The target was an N-acetyltransferase domain-containing protein from Chlamydiota, with this sequence: MVRKENSLSIKEMCLMKFKWITINHIEYGSAKMLRWEVLHKPLGLAPETEEISDGISSLHLVALDSKKVVGSISFSPESEIMGRMYQMVMSEEYRGRGFGRKLLCTLEKGLEKKGIYYVYLYAYKEVEGFYQQMGYHPEGPIVEKIGIPHRLMKKTLQKKETEYGS

The starting design was a minibinder of 67 residues: QAFDPLEAILQFFTPEQREELLSASPEERFNLMKKFAKDFSPEKREEFEEFFDDLGIPPSVVEELFQ

Structure prediction before any mutation:
């Protein structure tokens, strides 16, 4: 079964696109459905048709295979230079192929261009290794956090270099 | 990188409750969580609600769970 999932041509996989979207983009509905499929459906929850849980200032980045949303990550600004990443999801058939790393890298580059320097997220134990490989660090001795099944992880993005030698 | 929300949420429940949740169909799983969550302490309930909020689950669903 795994190799059948790789029936997509190498060229098709190399053509994956990343797009910044707002709640007014058609892809937003698809991203919300992907979040439901990955995060809510396994818990037995039905899709909510009326609820928009994202703040108006939130930024959204999607991964597209042609016109299909296959990955999503969101960012909530908290100041001009910092904010929280949340609800990173990838479609099952696209996992384990490096697309999640590309999605996160693309988000980080876009945030750097916007002058965002401090980013953080709450990472569950199962995915801490992924974020650590991407340069995120747990804050302090996380094992003392109260029975929350996730840990705070932070990264300082590259400051905009206005000049070199500089 | 495969975060598993079911595995994560099981940490709120006893080993016996986890077995019931894992063997249940998705449709039954929500009702079982409602049943088991009735015994949560106020602090555990708050943590559980924060977990749902982090997953982007609407407050109306959280309210239904604790009815």
């Amino acid at each position: 079964m795994v190799r059948k999932e790789n029936s997509l041509s190498i060229k098709e996989m190399c053509l994956m696109k990343f797009k910044w979207i707002t709640i007014n983009h058609i892809e937003y509905g698809s991203a919300k459905m992907l979040r439901w499929e990955v995060l809510h459906k396994p818990l037995g929850l039905a899709p909510e048709t009326e609820e928009i849980s994202d703040g108006i200032s939130s930024l959204h980045l999607v991964a597209l295979d042609s016109k299909k949303v296959v990955g999503s990550i969101s960012f909530s600004p908290e100041s001009e230079i910092m904010g929280r990443m949340y609800q990173m999801v990838m479609s099952e058939e696209y996992r384990g192929r490096g697309f999640g790393r590309k999605l996160l890298c693309t988000l980080e580059k876009g945030l750097e261009k916007k002058g965002i320097y401090y980013v953080y997220l709450y990472a569950y134990k199962e995915v801490e290794g992924f974020y650590q490989q991407m340069g995120y660090h747990p804050e302090g001795p996380i094992v003392e956090k109260i029975g929350i099944p996730h840990r705070l992880m932070k990264k300082t993005l590259q400051k905009k270099e206005t000049e070199y030698g500089s | 990188q495969a975060f598993d929300p079911l595995e994560a949420i099981l940490q709120f429940f006893t080993p016996e409750q986890r077995e019931e949740l894992l063997s249940a169909s998705p449709e039954e799983r929500f009702n079982l969580m409602k049943k088991f969550a009735k015994d949560f302490s106020p602090e555990k309930r708050e943590e559980f609600e924060e977990f749902f909020d982090d997953l982007g689950i609407p407050p109306s669903v959280v309210e239904e769970l604790f009815q």

Let's look first at where the two met. The target offered a largely hydrophobic ridge, running from L39, H40, P42 and L43 on a helix to L45 in the following loop. Around it lay the target's Q87, the ring of Y124, a loop carrying I146, and an acidic stretch beginning at E48. The binder covered this surface with several helices and two loops.

At each step, a script made a few replacements in the best binder so far, which we'll call the baseline. Nothing was measured: every structure and every shift in binding came from computation.

## Step 1: Positions 55, 56 and 58

For L55->F, G56->V and P58->A, the model expected binding to fall sharply. The binder's L55 had rested on the target's L39, its backbone hydrogen-bonded to H40 and Q87, while binder P58 lay against target E48. The variant could not be placed reliably. Perhaps a larger ring and the loss of a flexible glycine strained the turn out of helix 4. The starting design remained the baseline.

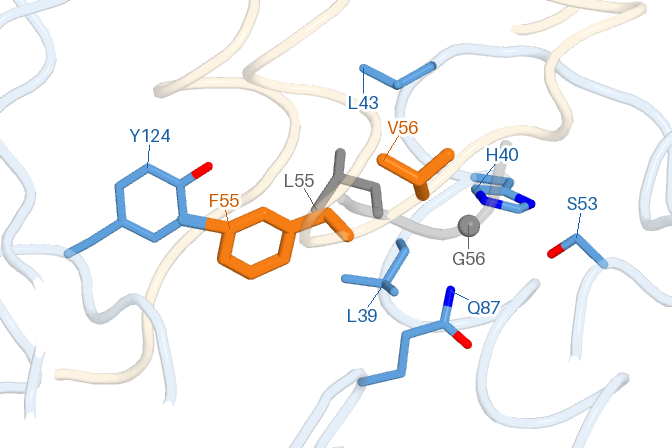
L55->F and G56->V, with old side chains in gray, new ones in orange, and target residues including L39, H40 and Q87 in blue. Dashes in these pictures mark polar contacts in a single prediction; the text goes by what most predictions agree on, which may be fewer bonds.

## Step 2: Positions 4, 9 and 57

With D4->E, I9->L and I57->L applied, predicted binding went far down, and the variant was dropped. The binder's I9 had touched target L43, its I57 had sat against target H40 and L45, and its D4 had only grazed target E126. Leucine branches farther from the backbone than isoleucine, so it may have fitted the ridge poorly, but there was no dependable structure to check.

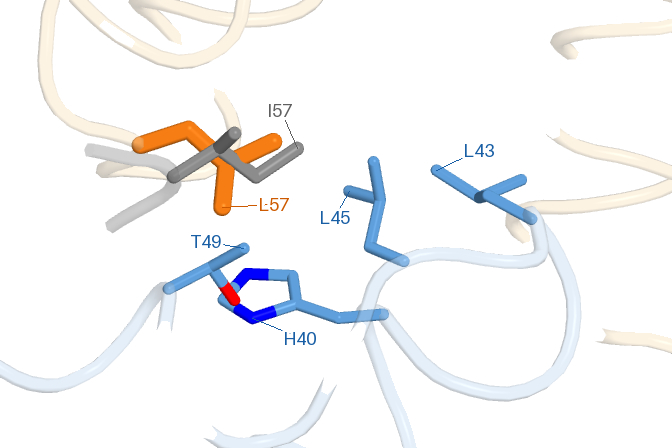
I57->L beside the target's H40, L43, L45 and T49.

## Step 3: Positions 30, 51 and 55

Following F30->W, F51->Q and L55->Y, the complex was computed to be much less stable, so the baseline stood. The three original side chains had covered the target's L45, Y124 and L39, respectively. Two grew and one turned polar, plausibly spoiling a close hydrophobic fit, although their new positions were uncertain.

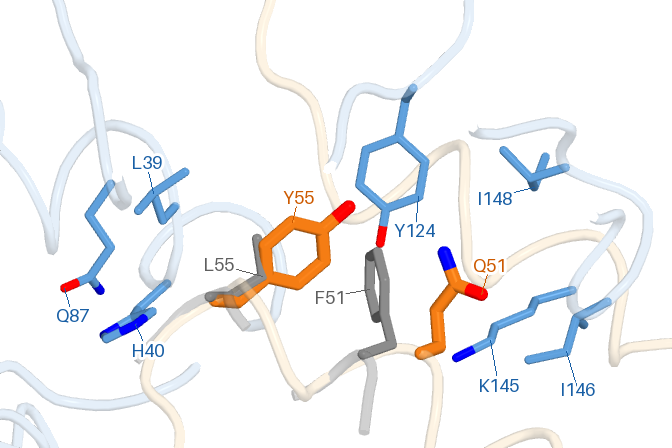
L55->Y and F51->Q near the target's L39, H40, Y124 and I148.

## Step 4: Positions 1, 57 and 58

The variant with Q1->M, I57->N and P58->Y was predicted to be a far worse binder than the baseline and was set aside. The binder's Q1 had leaned on target F130, and its I57 and P58 on target H40, L45 and E48. No trustworthy arrangement emerged, but polar asparagine seemed an unlikely partner for that leucine.

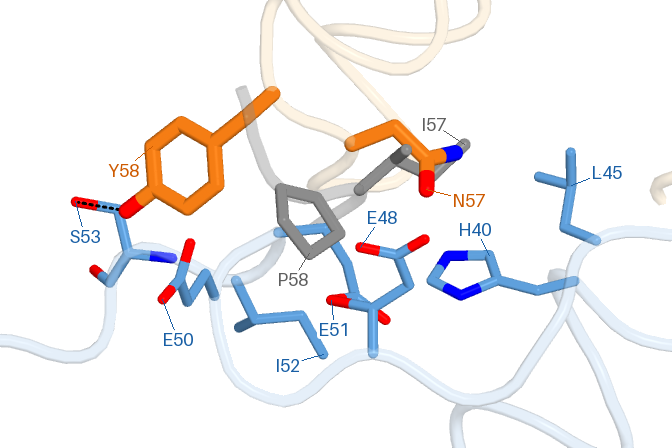
I57->N and P58->Y with the target's H40, L45, E48 and E51.

## Step 5: Positions 1 and 30

When Q1->A and F30->H were applied, the hold on the target was expected to weaken, and neither was kept. Alanine offered less surface to the target's F130, and histidine was a more polar neighbor for its L45. Either could have mattered; the model left the variant's placement unresolved.

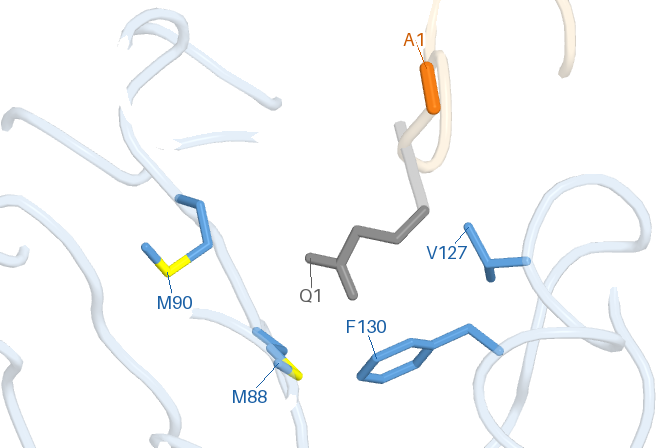
Q1->A, laid onto the baseline's pose, near the target's M90, V127 and F130.

## Step 6: Positions 3, 8 and 47

The replacements F3->G, A8->I and E47->K weakened predicted binding, leaving the baseline unchanged. The binder's F3 had spanned the target's L39 and Y124, its E47 had met target I146, and its A8 had hardly reached target E126. Glycine removed the ring and probably loosened the N-terminal loop, though the new contacts could not be established.

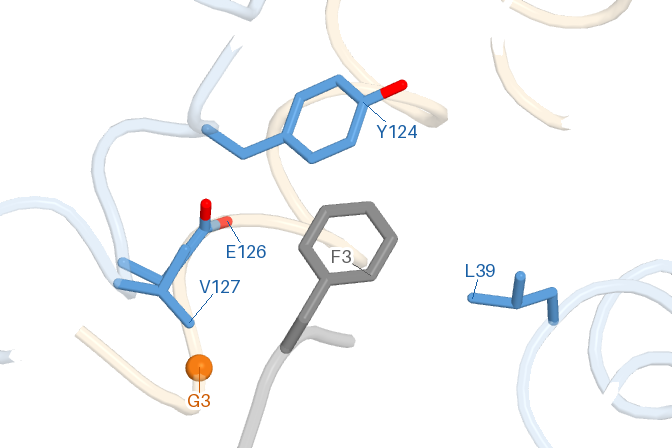
F3->G, overlaid on the baseline's pose, with the target's L39, Y124 and E126.

## Step 7: Positions 29, 50 and 51

For R29->D, E50->L and F51->Y, the model expected a steep fall in binding, and all three were discarded. The binder's R29 had hydrogen-bonded to the backbone of target P42 and lain along L43. Aspartate is too short to mimic arginine and cannot donate that bond. Binder F51, against target Y124, also gained a hydroxyl, while binder E50 had lacked a steady partner. With no reliable complex, the cause stayed open.

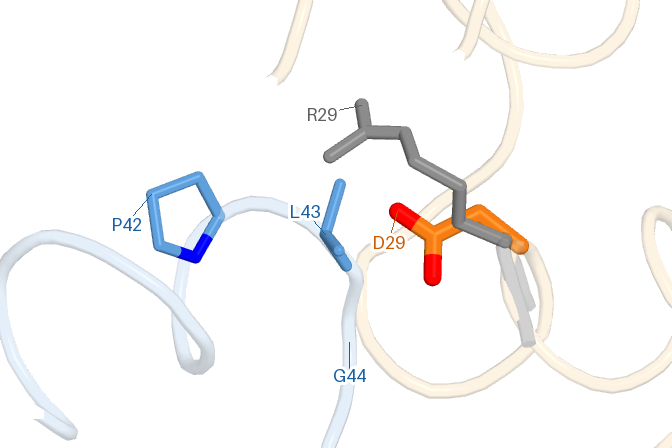
R29->D, superimposed on the baseline's pose, beside the target's P42, L43 and G44.

## Step 8: Positions 11 and 52

Once Q11->A and F52->E were made, computed binding went down a long way, and the baseline held. The old side chains had only brushed the target's P149 and L43, and the variant had no clear placement, so contacts explained little. A charge in place of phenylalanine may have disturbed the binder's own packing.

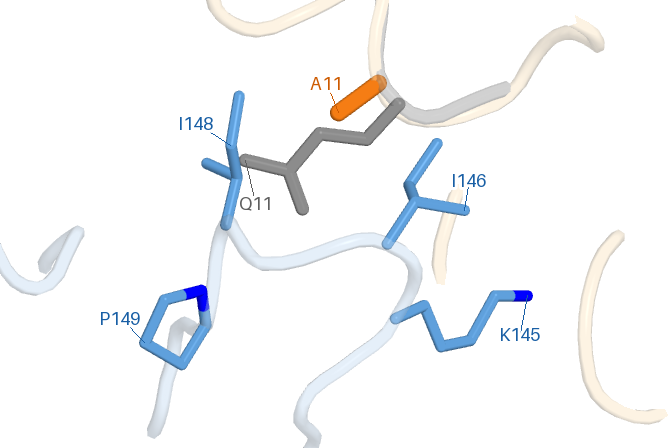
Q11->A near the target's K145, I146, I148 and P149.

## Step 9: Positions 54, 57 and 58

Following D54->Y, I57->Y and P58->E, the modelled complex was far less stable and was not pursued. The binder's D54 had hydrogen-bonded to target Y124, and its I57 had fitted against target H40 and L45. The new geometry was uncertain, but two tyrosines may have crowded these spots, and glutamate may have been repelled by the target's acidic stretch.

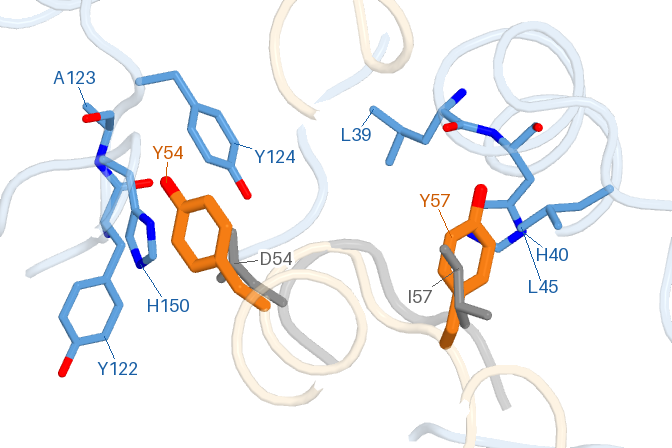
I57->Y and D54->Y, laid onto the baseline's pose, with the target's H40, L45 and Y124.

## Step 10: Positions 26 and 57

The variant with P26->A and I57->V was predicted to be a better binder than the baseline, and took its place. The binder's V57 kept isoleucine's contacts with target H40 and L45. In helix 3, the binder's P26 had skimmed target K41 and G44, and alanine skimmed only G44.

Those contacts did not explain the gain. Valine, still branched close to the backbone but one carbon smaller, may have fitted more comfortably, or losing proline may have relaxed the helix.

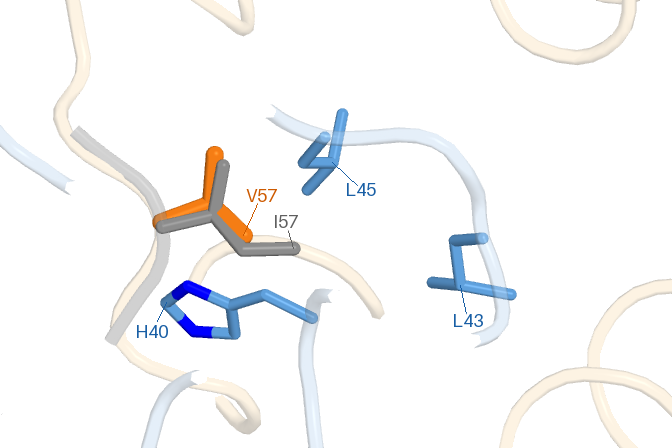
I57->V beside the target's H40, L43 and L45.

## Step 11: Positions 2, 7 and 47

When A2->Q, E7->K and E47->Y were applied, the interaction was expected to strengthen, and all three joined the baseline. The binder's A2 had touched only target R95. Glutamine kept that contact, reached target V38 and hydrogen-bonded to the backbone of target M90. Binder E47, by then resting on target G147, became a ring covering both I146 and G147.

Either gain could have outweighed the contact lost between binder F3 and target L39. Position 7 had no steady target partner before or after.

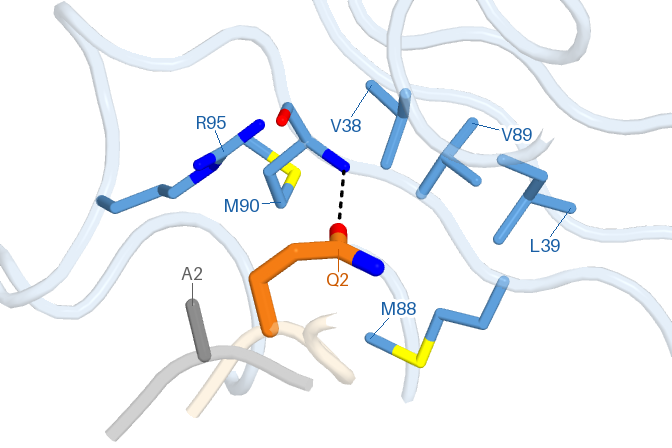
A2->Q among the target's V38, M90 and R95.

## Step 12: Positions 2, 30 and 54

Together, Q2->E, F30->V and D54->Q weakened computed binding and were not retained. The binder's E2 formed a salt bridge with target R95 but gave up V38 and the bond to M90. Binder Q54 lay against target Y122 without aspartate's hydrogen bond to Y124, while binder V30 still reached target G44 and L45. The salt bridge and some added packing elsewhere apparently failed to repay the lost hydrogen bonds.

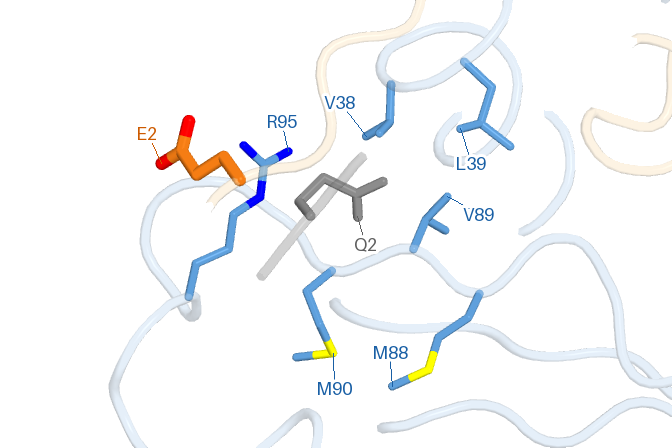
Q2->E with the target's V38, M90 and R95.

## Step 13: Positions 2 and 51

For Q2->M and F51->M, the model expected binding to fall heavily, so the baseline stayed. Lacking glutamine's amide, the binder's M2 kept only the contact with target R95. Binder M51 still met target Y124 but no longer I148, and neighboring F52 came away from target L45. Both the missing hydrogen bond and the missing broad ring probably contributed.

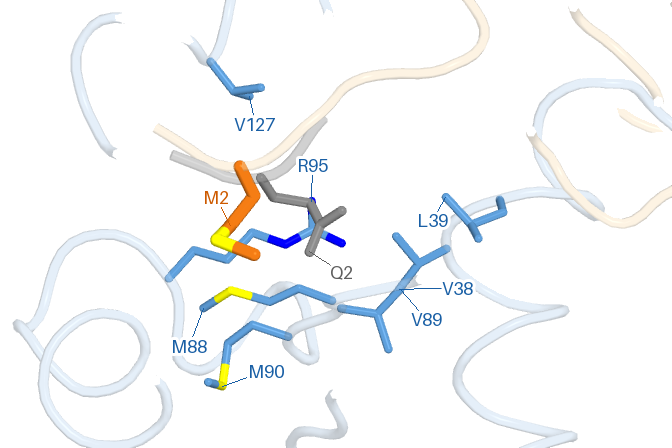
Q2->M near the target's V38, M90, R95 and V127.

## Step 14: Positions 26, 33 and 52

With A26->S, M33->R and F52->W in the binder, predicted binding dropped greatly, and the variant was rejected. Binder M33 had lain against target L43, whereas arginine bonded to its backbone. Position 52 switched from target L45 to L43, and position 26 lost its faint contacts.

Despite some new contacts elsewhere, binder L6 left target L43 and binder V57 left target H40. Added charge and bulk may have unsettled the packing around the ridge.

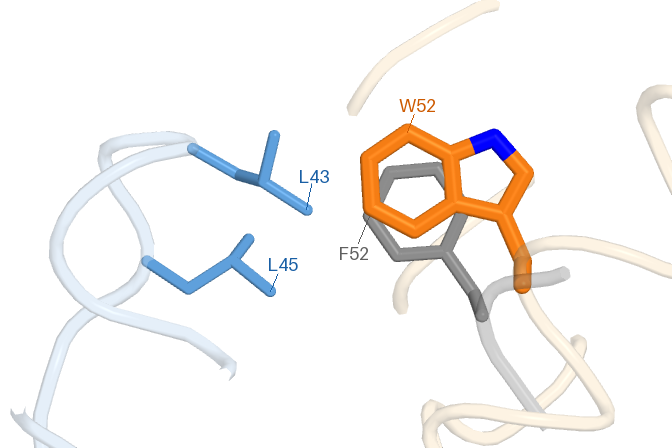
F52->W beside the target's L43 and L45.

## Step 15: Positions 1, 43 and 55

Following Q1->R, E43->R and L55->K in the binder, the complex was predicted to be much less stable, and the baseline was kept. The binder's K55 retained the backbone bond to target H40 and touched Y124, but lost L39 and the bond to Q87. Binder R1 scarcely reached target F130, where glutamine had rested, and binder position 43 still only grazed target I146. Putting a charge in leucine's hydrophobic seat was one likely cost.

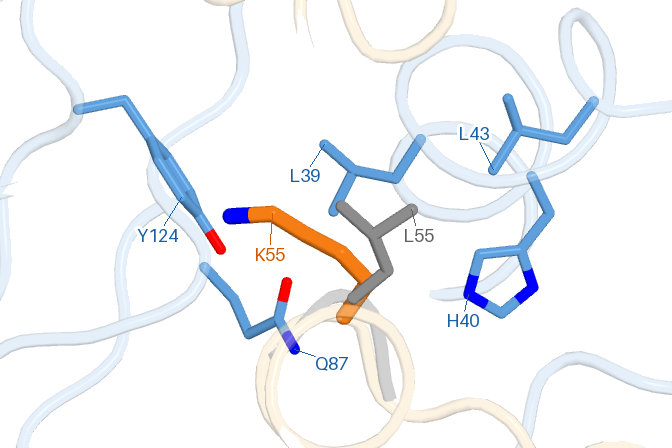
L55->K among the target's L39, H40, Q87 and Y124.

## Step 16: Positions 9, 10 and 58

The variant with I9->V, L10->V and P58->K was computed to bind better and became the baseline. The binder's P58 had by then been resting on target E51. K58 lay along target T49 and E50, hydrogen-bonded to the backbone of E48, and paired backbone to backbone with T49. Binder G56 gained a similar pairing with target E51.

Unlike proline, lysine has a backbone NH to donate, and its charge suits acidic neighbors, so it plausibly helped. Still, the valines came with it: binder V9 kept contact with target L43, and binder V10 had no steady partner.

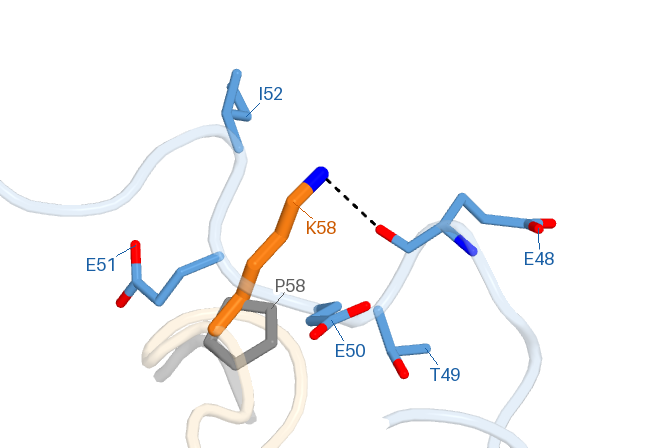
P58->K along the target's E48, T49, E50 and E51.

## Step 17: Positions 2, 47 and 59

When Q2->F, Y47->D and P59->R were applied, binding was expected to weaken, and none was carried forward. The binder's F2 lay against target M90 and R95, without the hydrogen bond or the V38 contact. Binder D47 still touched target I146, but offered that hydrophobic side chain a charge in place of a ring. Either change could have hurt. Position 59 remained at the fringe of target E51.

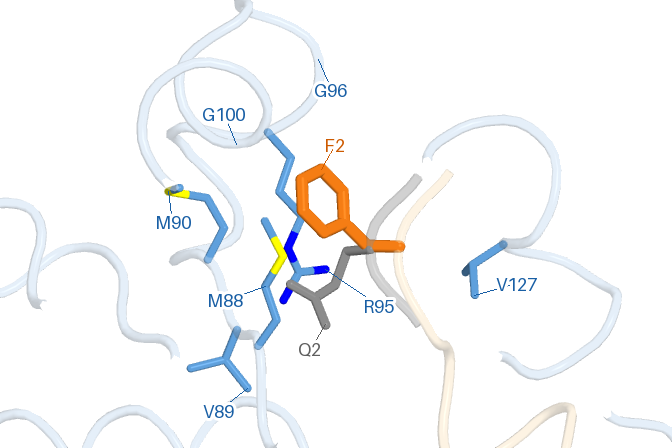
Q2->F near the target's M88, M90 and R95.

## Step 18: Positions 12, 29 and 47

The replacements F12->M, R29->K and Y47->F weakened modelled binding, so the baseline stood. The binder's K29 kept arginine's charge but lost the bond to target P42 and most of the contact with L43, suggesting that charge alone was insufficient. Position 12 traded target G147 for I146 while keeping I148, and binder F47 still covered target I146. Binder V9 also left target L43, and binder A26 lost a backbone bond to target G44.

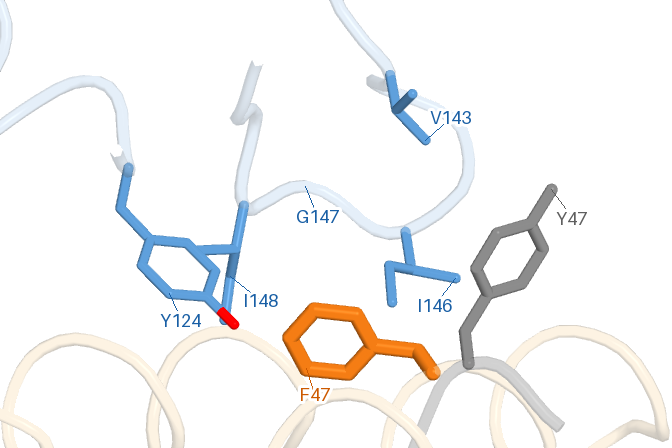
Y47->F with the target's Y124, I146, G147 and I148.

## The design and its lessons

The best design came from step 16 and was predicted to bind far better than the start. It carried A2->Q, E7->K, I9->V, L10->V, P26->A, E47->Y, I57->V and P58->K.

Its sequence was: QQFDPLKAVVQFFTPEQREELLSASAEERFNLMKKFAKDFSPEKREYFEEFFDDLGVKPSVVEELFQ

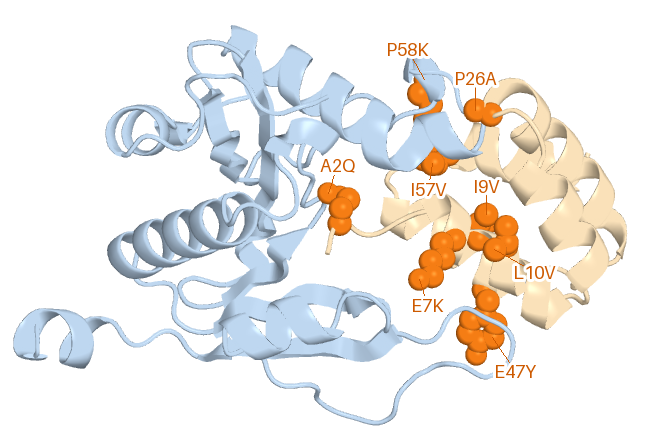
The whole final complex, with the target in pale blue, the binder in pale orange, and side chains that differ from the start as orange spheres.

So what did this target want? Every step changed several residues, so preferences at single positions remained inferences. At the center, the predictions favored a close hydrophobic fit around the target's L39, L43 and L45, supplied by the binder's P5, L6, V9, F30, M33, F52, L55 and compact V57. Alongside, they favored aromatic rings at binder positions 3, 12, 47 and 51, covering the target's Y124 and its loop from I146 to I148.

Around that center, they favored well-placed hydrogen bonds, mostly to the target's backbone: binder Q2 to target M90, R29 to target P42, and K58 to target E48 and T49, with binder D54 holding target Y124.

Variants that added bulk or charge at binder positions 52 and 55, made position 57 large or polar, or surrendered those hydrogen bonds all fared worse. The predictions favored keeping the hydrophobic center snug and extending the interface at its edges, with polar side chains able to reach the target's backbone.